Designing a nanobody against an OmpA-like domain

A loop arginine of the target, a bacterial OmpA-like domain-containing protein, stands out in this site: in the starting design it meets both acidic and aromatic side chains of the nanobody's CDR3. Beside it lie strands bearing hydrophobic and charged residues. All structures and binding effects here are computed, not measured, and may be mistaken.

Target: MQTVFRHMLSGWISAAVLLFVGENSYACDGSGNLPGQNFDLMFEQNAATVSEEQAKKLEDWVSKMLLQFPIREGVGVSGVAEPVETDPEELSARRAESARQLLVHLGLNKERYAVHSYVYERMSVQDDENAKRAEITLLPGCPDNCCVNK

Starting nanobody: QVQLQESGGGLEQAGDSLRLSCAASGLTRRNRIIGWFRQAPGKEREFVAYIDRRSGSTYYTNSVKGRFTISRDNAKNTVYLQMNSLKPEDTAVYYCARGLLGFPEDAERYADYWGQGTQVTVSS

Numbering is sequential along each chain, rather than by an antibody scheme. Every substitution is made in the nanobody and judged against the incumbent, the best design so far.

Trial 1. Q: Might glycine 102 to alanine with phenylalanine 103 to tryptophan be expected to bind more poorly? A: Yes, poorer binding is expected. In CDR3, Gly102 grazes target Ala114 and His116, while Phe103 rests against target Arg112, Tyr113 and Ala114. The variant has no reliable placement. Added bulk may crowd this patch, but neither substitution is isolated.

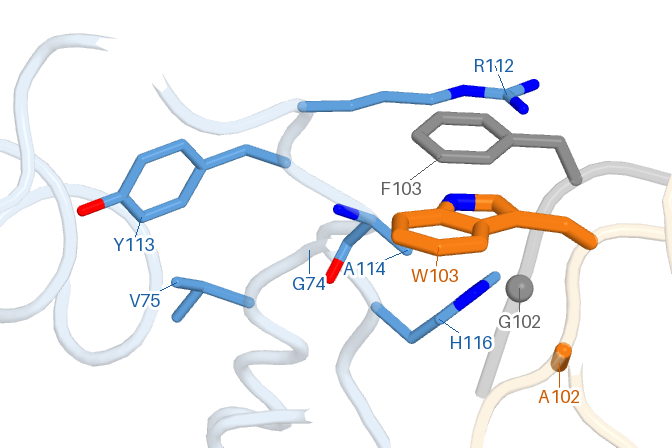
Alanine 102 and tryptophan 103 near target Arg112, Tyr113 and Ala114, with old side chains gray, new ones orange and target residues blue. The close-ups each come from a single predicted structure, whose polar contacts are dashed; some don't hold up in repeat predictions, and the text doesn't count them.

Trial 2. Q: Is leucine 101 to threonine with glycine 102 to serine predicted to bind tighter, looser or the same? A: Looser. CDR3's Leu101 lies against target His116, and the variant cannot be positioned with confidence. Less hydrophobic surface or reduced loop flexibility could be responsible.

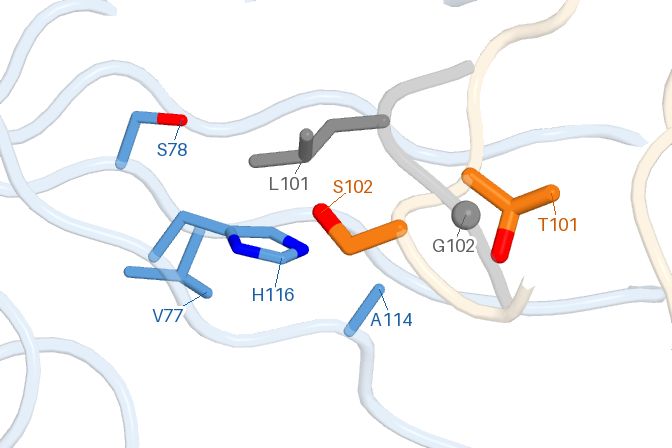
Threonine 101 and serine 102 overlaid on the earlier pose, near target Ala114 and His116.

Trial 3. Q: Label arginine 54 to proline with phenylalanine 103 to serine as a predicted gain, loss or neutral change. A: Loss. CDR2's Arg54 leans on target Tyr118 and Met123. Both substitutions remove large side chains that cover target surface, which may be why no dependable pose emerges.

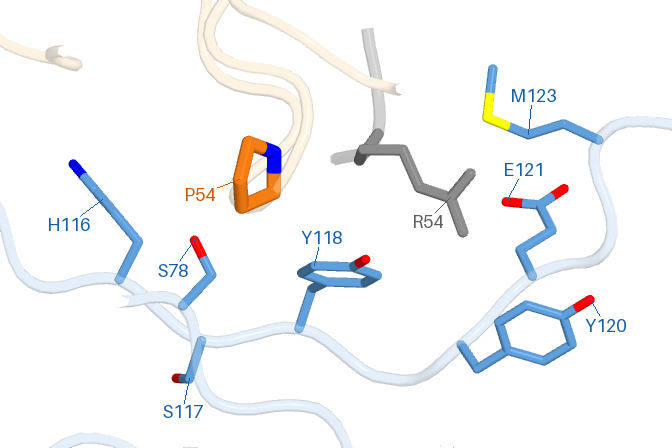
Proline 54 overlaid on the earlier pose, near target Tyr118 and Met123.

Trial 4. Q: Should leucine 101 to methionine with aspartate 112 to arginine weaken predicted binding? A: Yes, greatly. Leu101 contacts target His116, whereas CDR3's Asp112 only skims target Asp29 and Ser31. A positive charge near Asp29 looks attractive, yet the variant's placement is uncertain and the contacts offer no explanation.

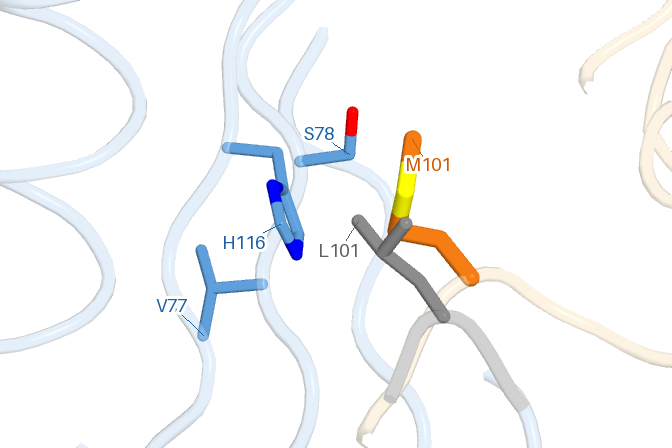
Leucine 101 to methionine, near target Val77, Ser78 and His116.

Trial 5. Q: Give a verdict on alanine 111 to glycine with aspartate 112 to glycine: tighter, looser or the same? A: Looser, by prediction, with no trustworthy pose. These CDR3 residues hardly reach the target loop around Ser31, so adjacent glycines may act by making CDR3 too floppy.

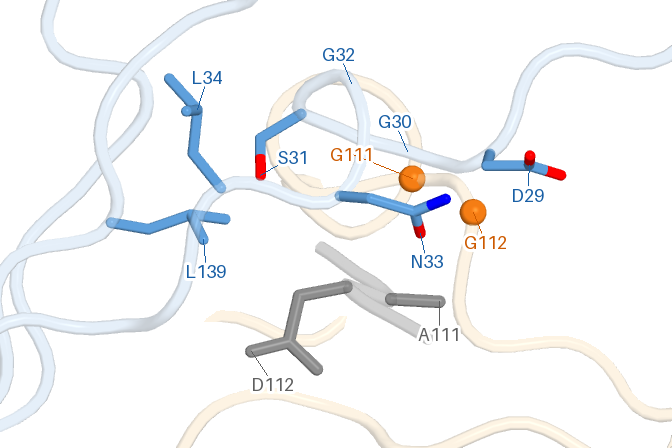
Glycines 111 and 112 overlaid on the earlier pose, near target Asp29, Gly30 and Ser31.

Trial 6. Q: Is leucine 100 to glutamine a predicted gain, loss or neutral change? A: A large gain. CDR3's Leu100 rests on target Leu139; glutamine instead hydrogen bonds to the backbone of target Gly36. Its amide probably suits exposed loop backbone, which leucine cannot bond with. The pose shifts, bringing nanobody Phe103 against target Gly74 and Leu139, although nanobody Arg30 loses its bond to the backbone of target Ile136. This variant becomes the incumbent.

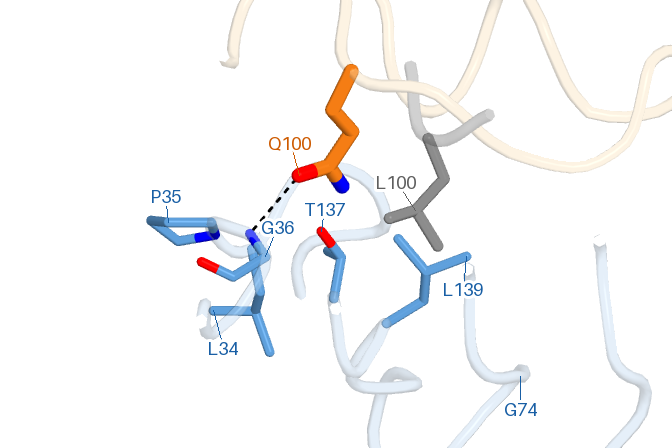
Leucine 100 to glutamine, near target Leu34, Gly36 and Leu139.

Trial 7. Q: Might arginine 32 to lysine with arginine 109 to isoleucine be expected to bind more poorly? A: No; it should bind far better. In CDR1, Lys32 keeps the salt bridge to target Glu135 but drops the hydrogen bond to target Ser78. In CDR3, Ile109 gives up the bridge to target Glu73 and makes no lasting contact. The nanobody resettles: Leu101 leaves target His116, Arg30 regains the target Ile136 backbone, and framework Arg45 pairs with target Asp29. The new seating may explain the gain, and both substitutions join the incumbent.

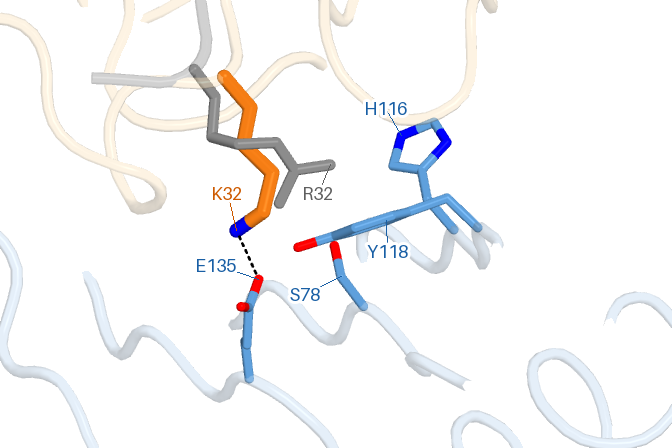
Arginine 32 to lysine, near target Ser78 and Glu135.

Trial 8. Q: Does reverting isoleucine 109 to arginine make predicted binding tighter, looser or the same? A: Looser. Arginine recovers the bridge to target Glu73 and adds a backbone hydrogen bond with target Asn33. However, nanobody Gln100 loses target Leu34 and Leu139, and Arg45 loses target Asp29. Isoleucine thus appears to contribute, perhaps by letting its neighbours seat well.

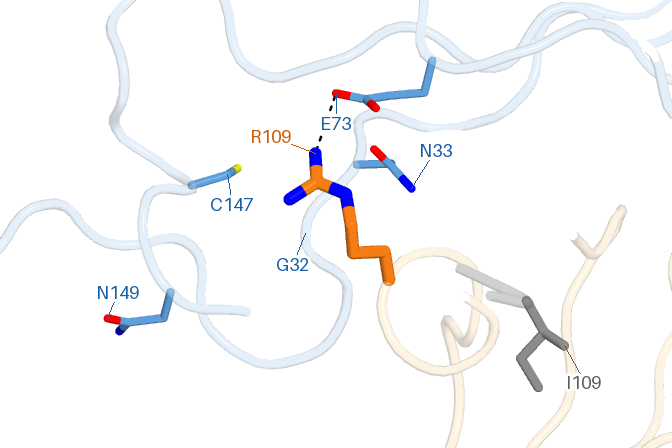
Isoleucine 109 to arginine, near target Asn33 and Glu73.

Trial 9. Q: Label leucine 101 to tryptophan as a predicted gain, loss or neutral change. A: Loss. Leu101 now nestles against target Gly74, Val75, Gly76, Thr137 and Leu139. Tryptophan keeps Gly76 and Leu139 but spreads toward target Val77, Ala114 and His116, while nanobody Arg45 and Trp114 part from target Asp29. The ring seems too big for leucine's niche.

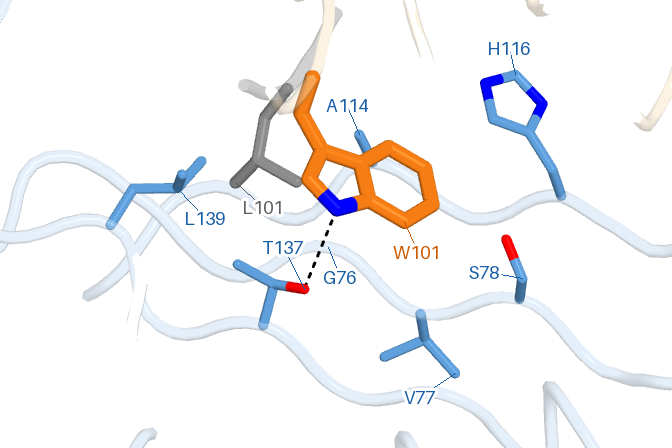
Leucine 101 to tryptophan, near target Gly76, His116 and Leu139.

Trial 10. Q: Is poorer binding expected from lysine 32 to asparagine with isoleucine 109 to arginine? A: Yes, much poorer. Arg109 again pairs with target Glu73, but the short, uncharged Asn32 forfeits the bridge to target Glu135. The drop exceeds that from Arg109 alone, suggesting that the lysine matters.

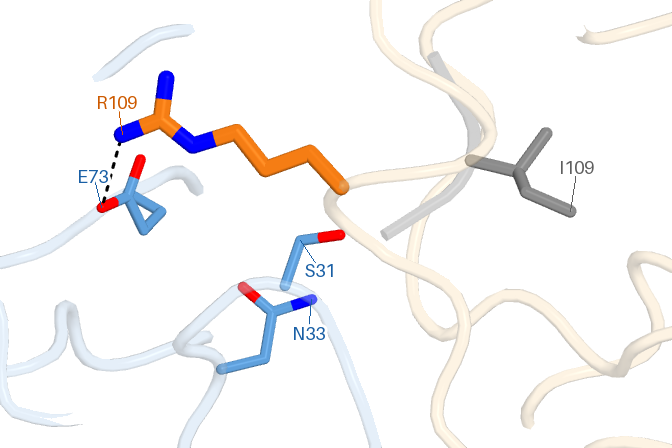
Isoleucine 109 to arginine, near target Ser31, Asn33 and Glu73.

Trial 11. Q: What is the predicted verdict on leucine 101 to arginine: tighter, looser or the same? A: Much looser, with no credible pose. Leucine's niche around target Val75 and Leu139 is uncharged, and probably cannot compensate for burying a charge.

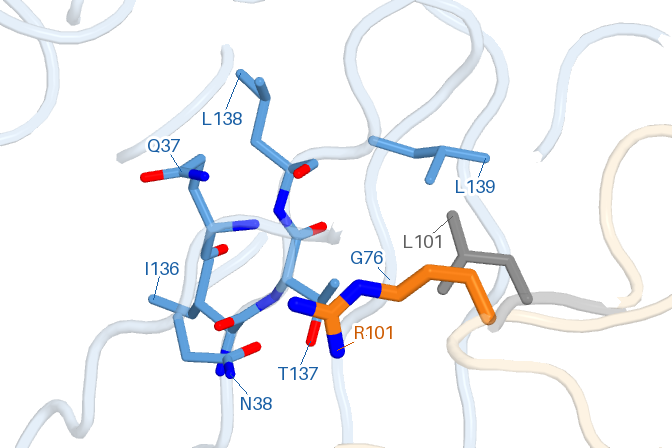
Arginine 101 overlaid on the earlier pose, near target Gly76, Thr137 and Leu139.

Trial 12. Q: Is glycine 99 to isoleucine a gain, loss or neutral change in modelled binding? A: Roughly neutral, so the incumbent stays. Neither residue at this CDR3 position holds a target contact. Nanobody Tyr110 gains a bond to the backbone of target Glu73, while Arg45 loses target Asp29 and Gln100 loses its bonds to target Leu34 and Gly36. Those lost contacts alone therefore seem not to decide an outcome.

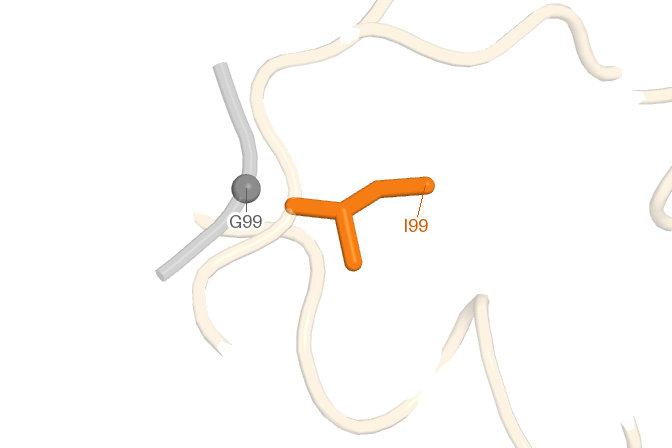
Glycine 99 to isoleucine, with no target residue near enough to draw.

Trial 13. Q: Might serine 55 to aspartate be expected to bind more poorly? A: Yes, far more poorly. CDR2's Ser55 brushes target His116, Ser117 and Tyr118; aspartate brushes only His116. Nanobody Arg54 finds target Ser78 and His116, while Arg30 loses target Phe39, Glu135 and Thr137. The new charge may rearrange CDR2 at CDR1's expense.

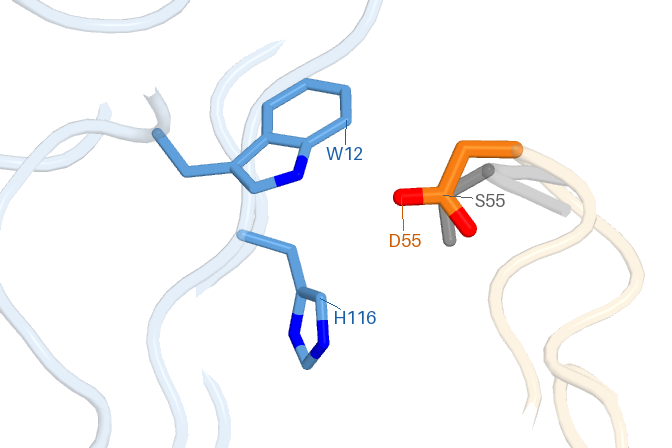
Serine 55 to aspartate, near target Trp12 and His116.

Trial 14. Q: Give a predicted verdict on leucine 101 to serine with aspartate 112 to serine. A: Much looser, and the placement is unreliable. Asp112 has no stable target partner, whereas Ser101 is too small to fill leucine's niche. That is a plausible cause, though the pair cannot be separated.

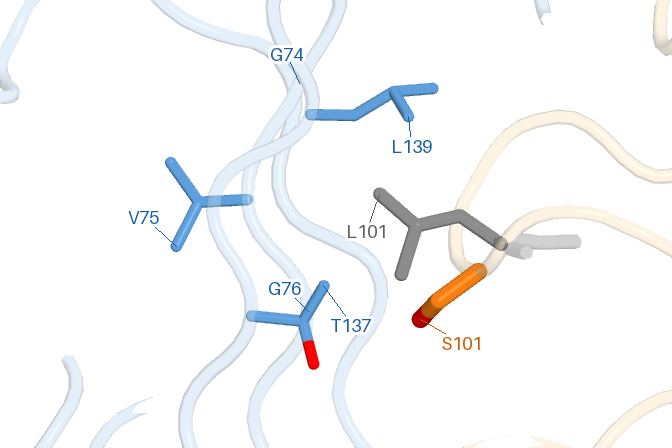
Serine 101 overlaid on the earlier pose, near target Val75, Thr137 and Leu139.

Trial 15. Q: Label glycine 102 to tyrosine as a predicted gain, loss or neutral change. A: A large loss. Both residues merely graze target Ala114, and nanobody Tyr110 loses its hydrogen bond to target Arg112. The contacts explain little; CDR3 may need glycine's backbone freedom here.

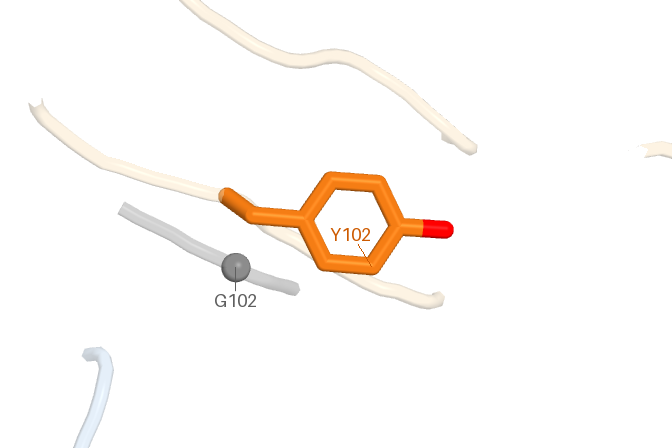
Glycine 102 to tyrosine, with no target residue near enough to draw.

Trial 16. Q: Should tyrosine 110 to alanine weaken predicted binding? A: Yes. CDR3's Tyr110 hydrogen bonds to target Glu73 and Arg112 and lies against Glu73 and Leu139. Alanine keeps only the Leu139 contact, suggesting that this mixed surface suits a ring with a polar tip.

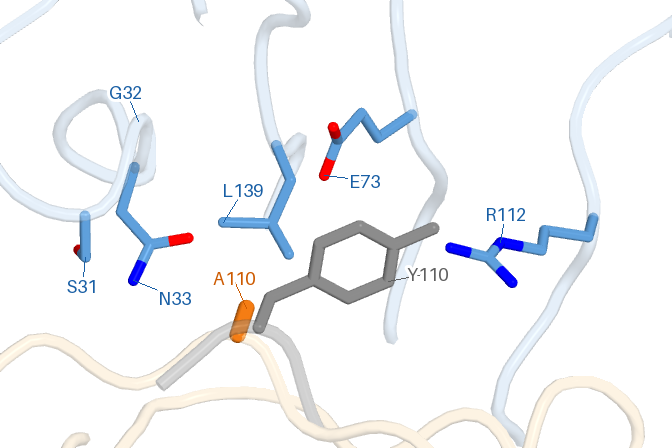
Tyrosine 110 to alanine, near target Glu73, Arg112 and Leu139.

Trial 17. Q: Is phenylalanine 103 to tyrosine predicted to bind tighter, looser or the same? A: Much looser. Adding only a hydroxyl to the ring that covers target Arg112, Tyr113 and Ala114 leaves no convincing pose. The hydroxyl may lack room or a bonding partner.

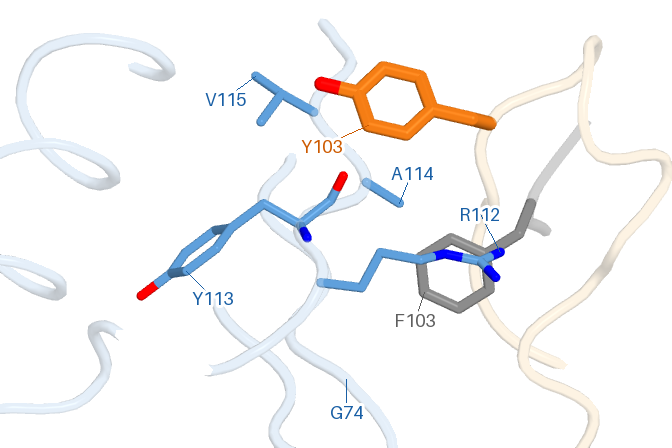
Phenylalanine 103 to tyrosine, near target Arg112, Tyr113 and Ala114.

Trial 18. Q: Is lysine 32 to asparagine with tyrosine 110 to phenylalanine a predicted gain, loss or neutral change? A: Loss. Asn32 abandons target Glu135. Phe110 still lies against target Glu73 and Leu139 but cannot hydrogen bond to Glu73 or Arg112, and the pose shifts. Either polar loss could contribute.

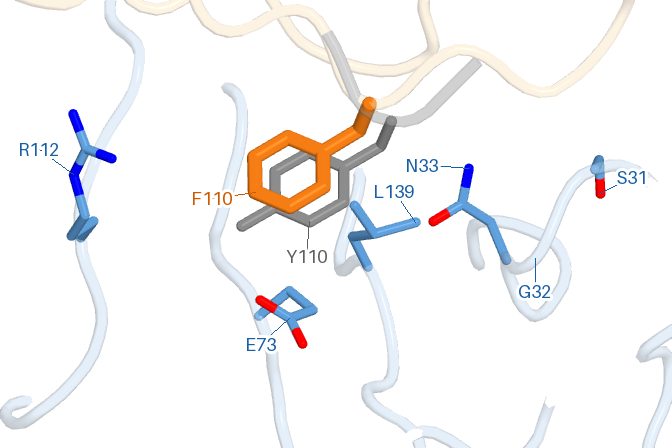
Tyrosine 110 to phenylalanine, near target Glu73, Arg112 and Leu139.

The best design comes from trial 7 and carries arginine 32 to lysine, leucine 100 to glutamine and arginine 109 to isoleucine. It is predicted to bind far better than the start, with a confidently modelled interface.

Final nanobody: QVQLQESGGGLEQAGDSLRLSCAASGLTRRNKIIGWFRQAPGKEREFVAYIDRRSGSTYYTNSVKGRFTISRDNAKNTVYLQMNSLKPEDTAVYYCARGQLGFPEDAEIYADYWGQGTQVTVSS

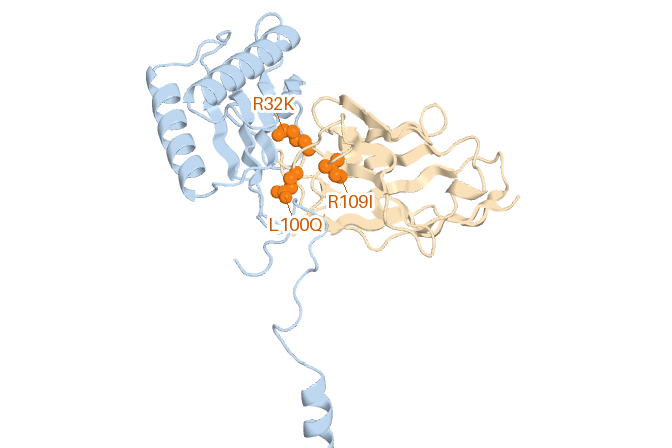
The final complex, target pale blue and nanobody pale orange, with side chains that differ from the start as orange spheres.

What does this target want? The predictions favor a positive CDR1 facing target Asp40, Asp128 and Glu135, supplied by Arg29, Arg30 and Lys32, though the first two are never varied. In CDR3 they favor glutamine at 100 beside the target's loop backbone, a medium-sized hydrophobic leucine at 101, glycine at 102, an unmodified phenyl ring at 103, and tyrosine's ring and hydroxyl at 110. Nanobody Glu105 and Asp106, also untested, pair with target Arg112, and Arg54 covers target Tyr118 and Met123.

The predictions argue against charge or extra bulk at nanobody position 101, tyrosine at 102 or 103, and aspartate at 55. They also prefer isoleucine to arginine at 109, even though arginine makes a salt bridge: a contact is best judged by how the whole interface settles around it.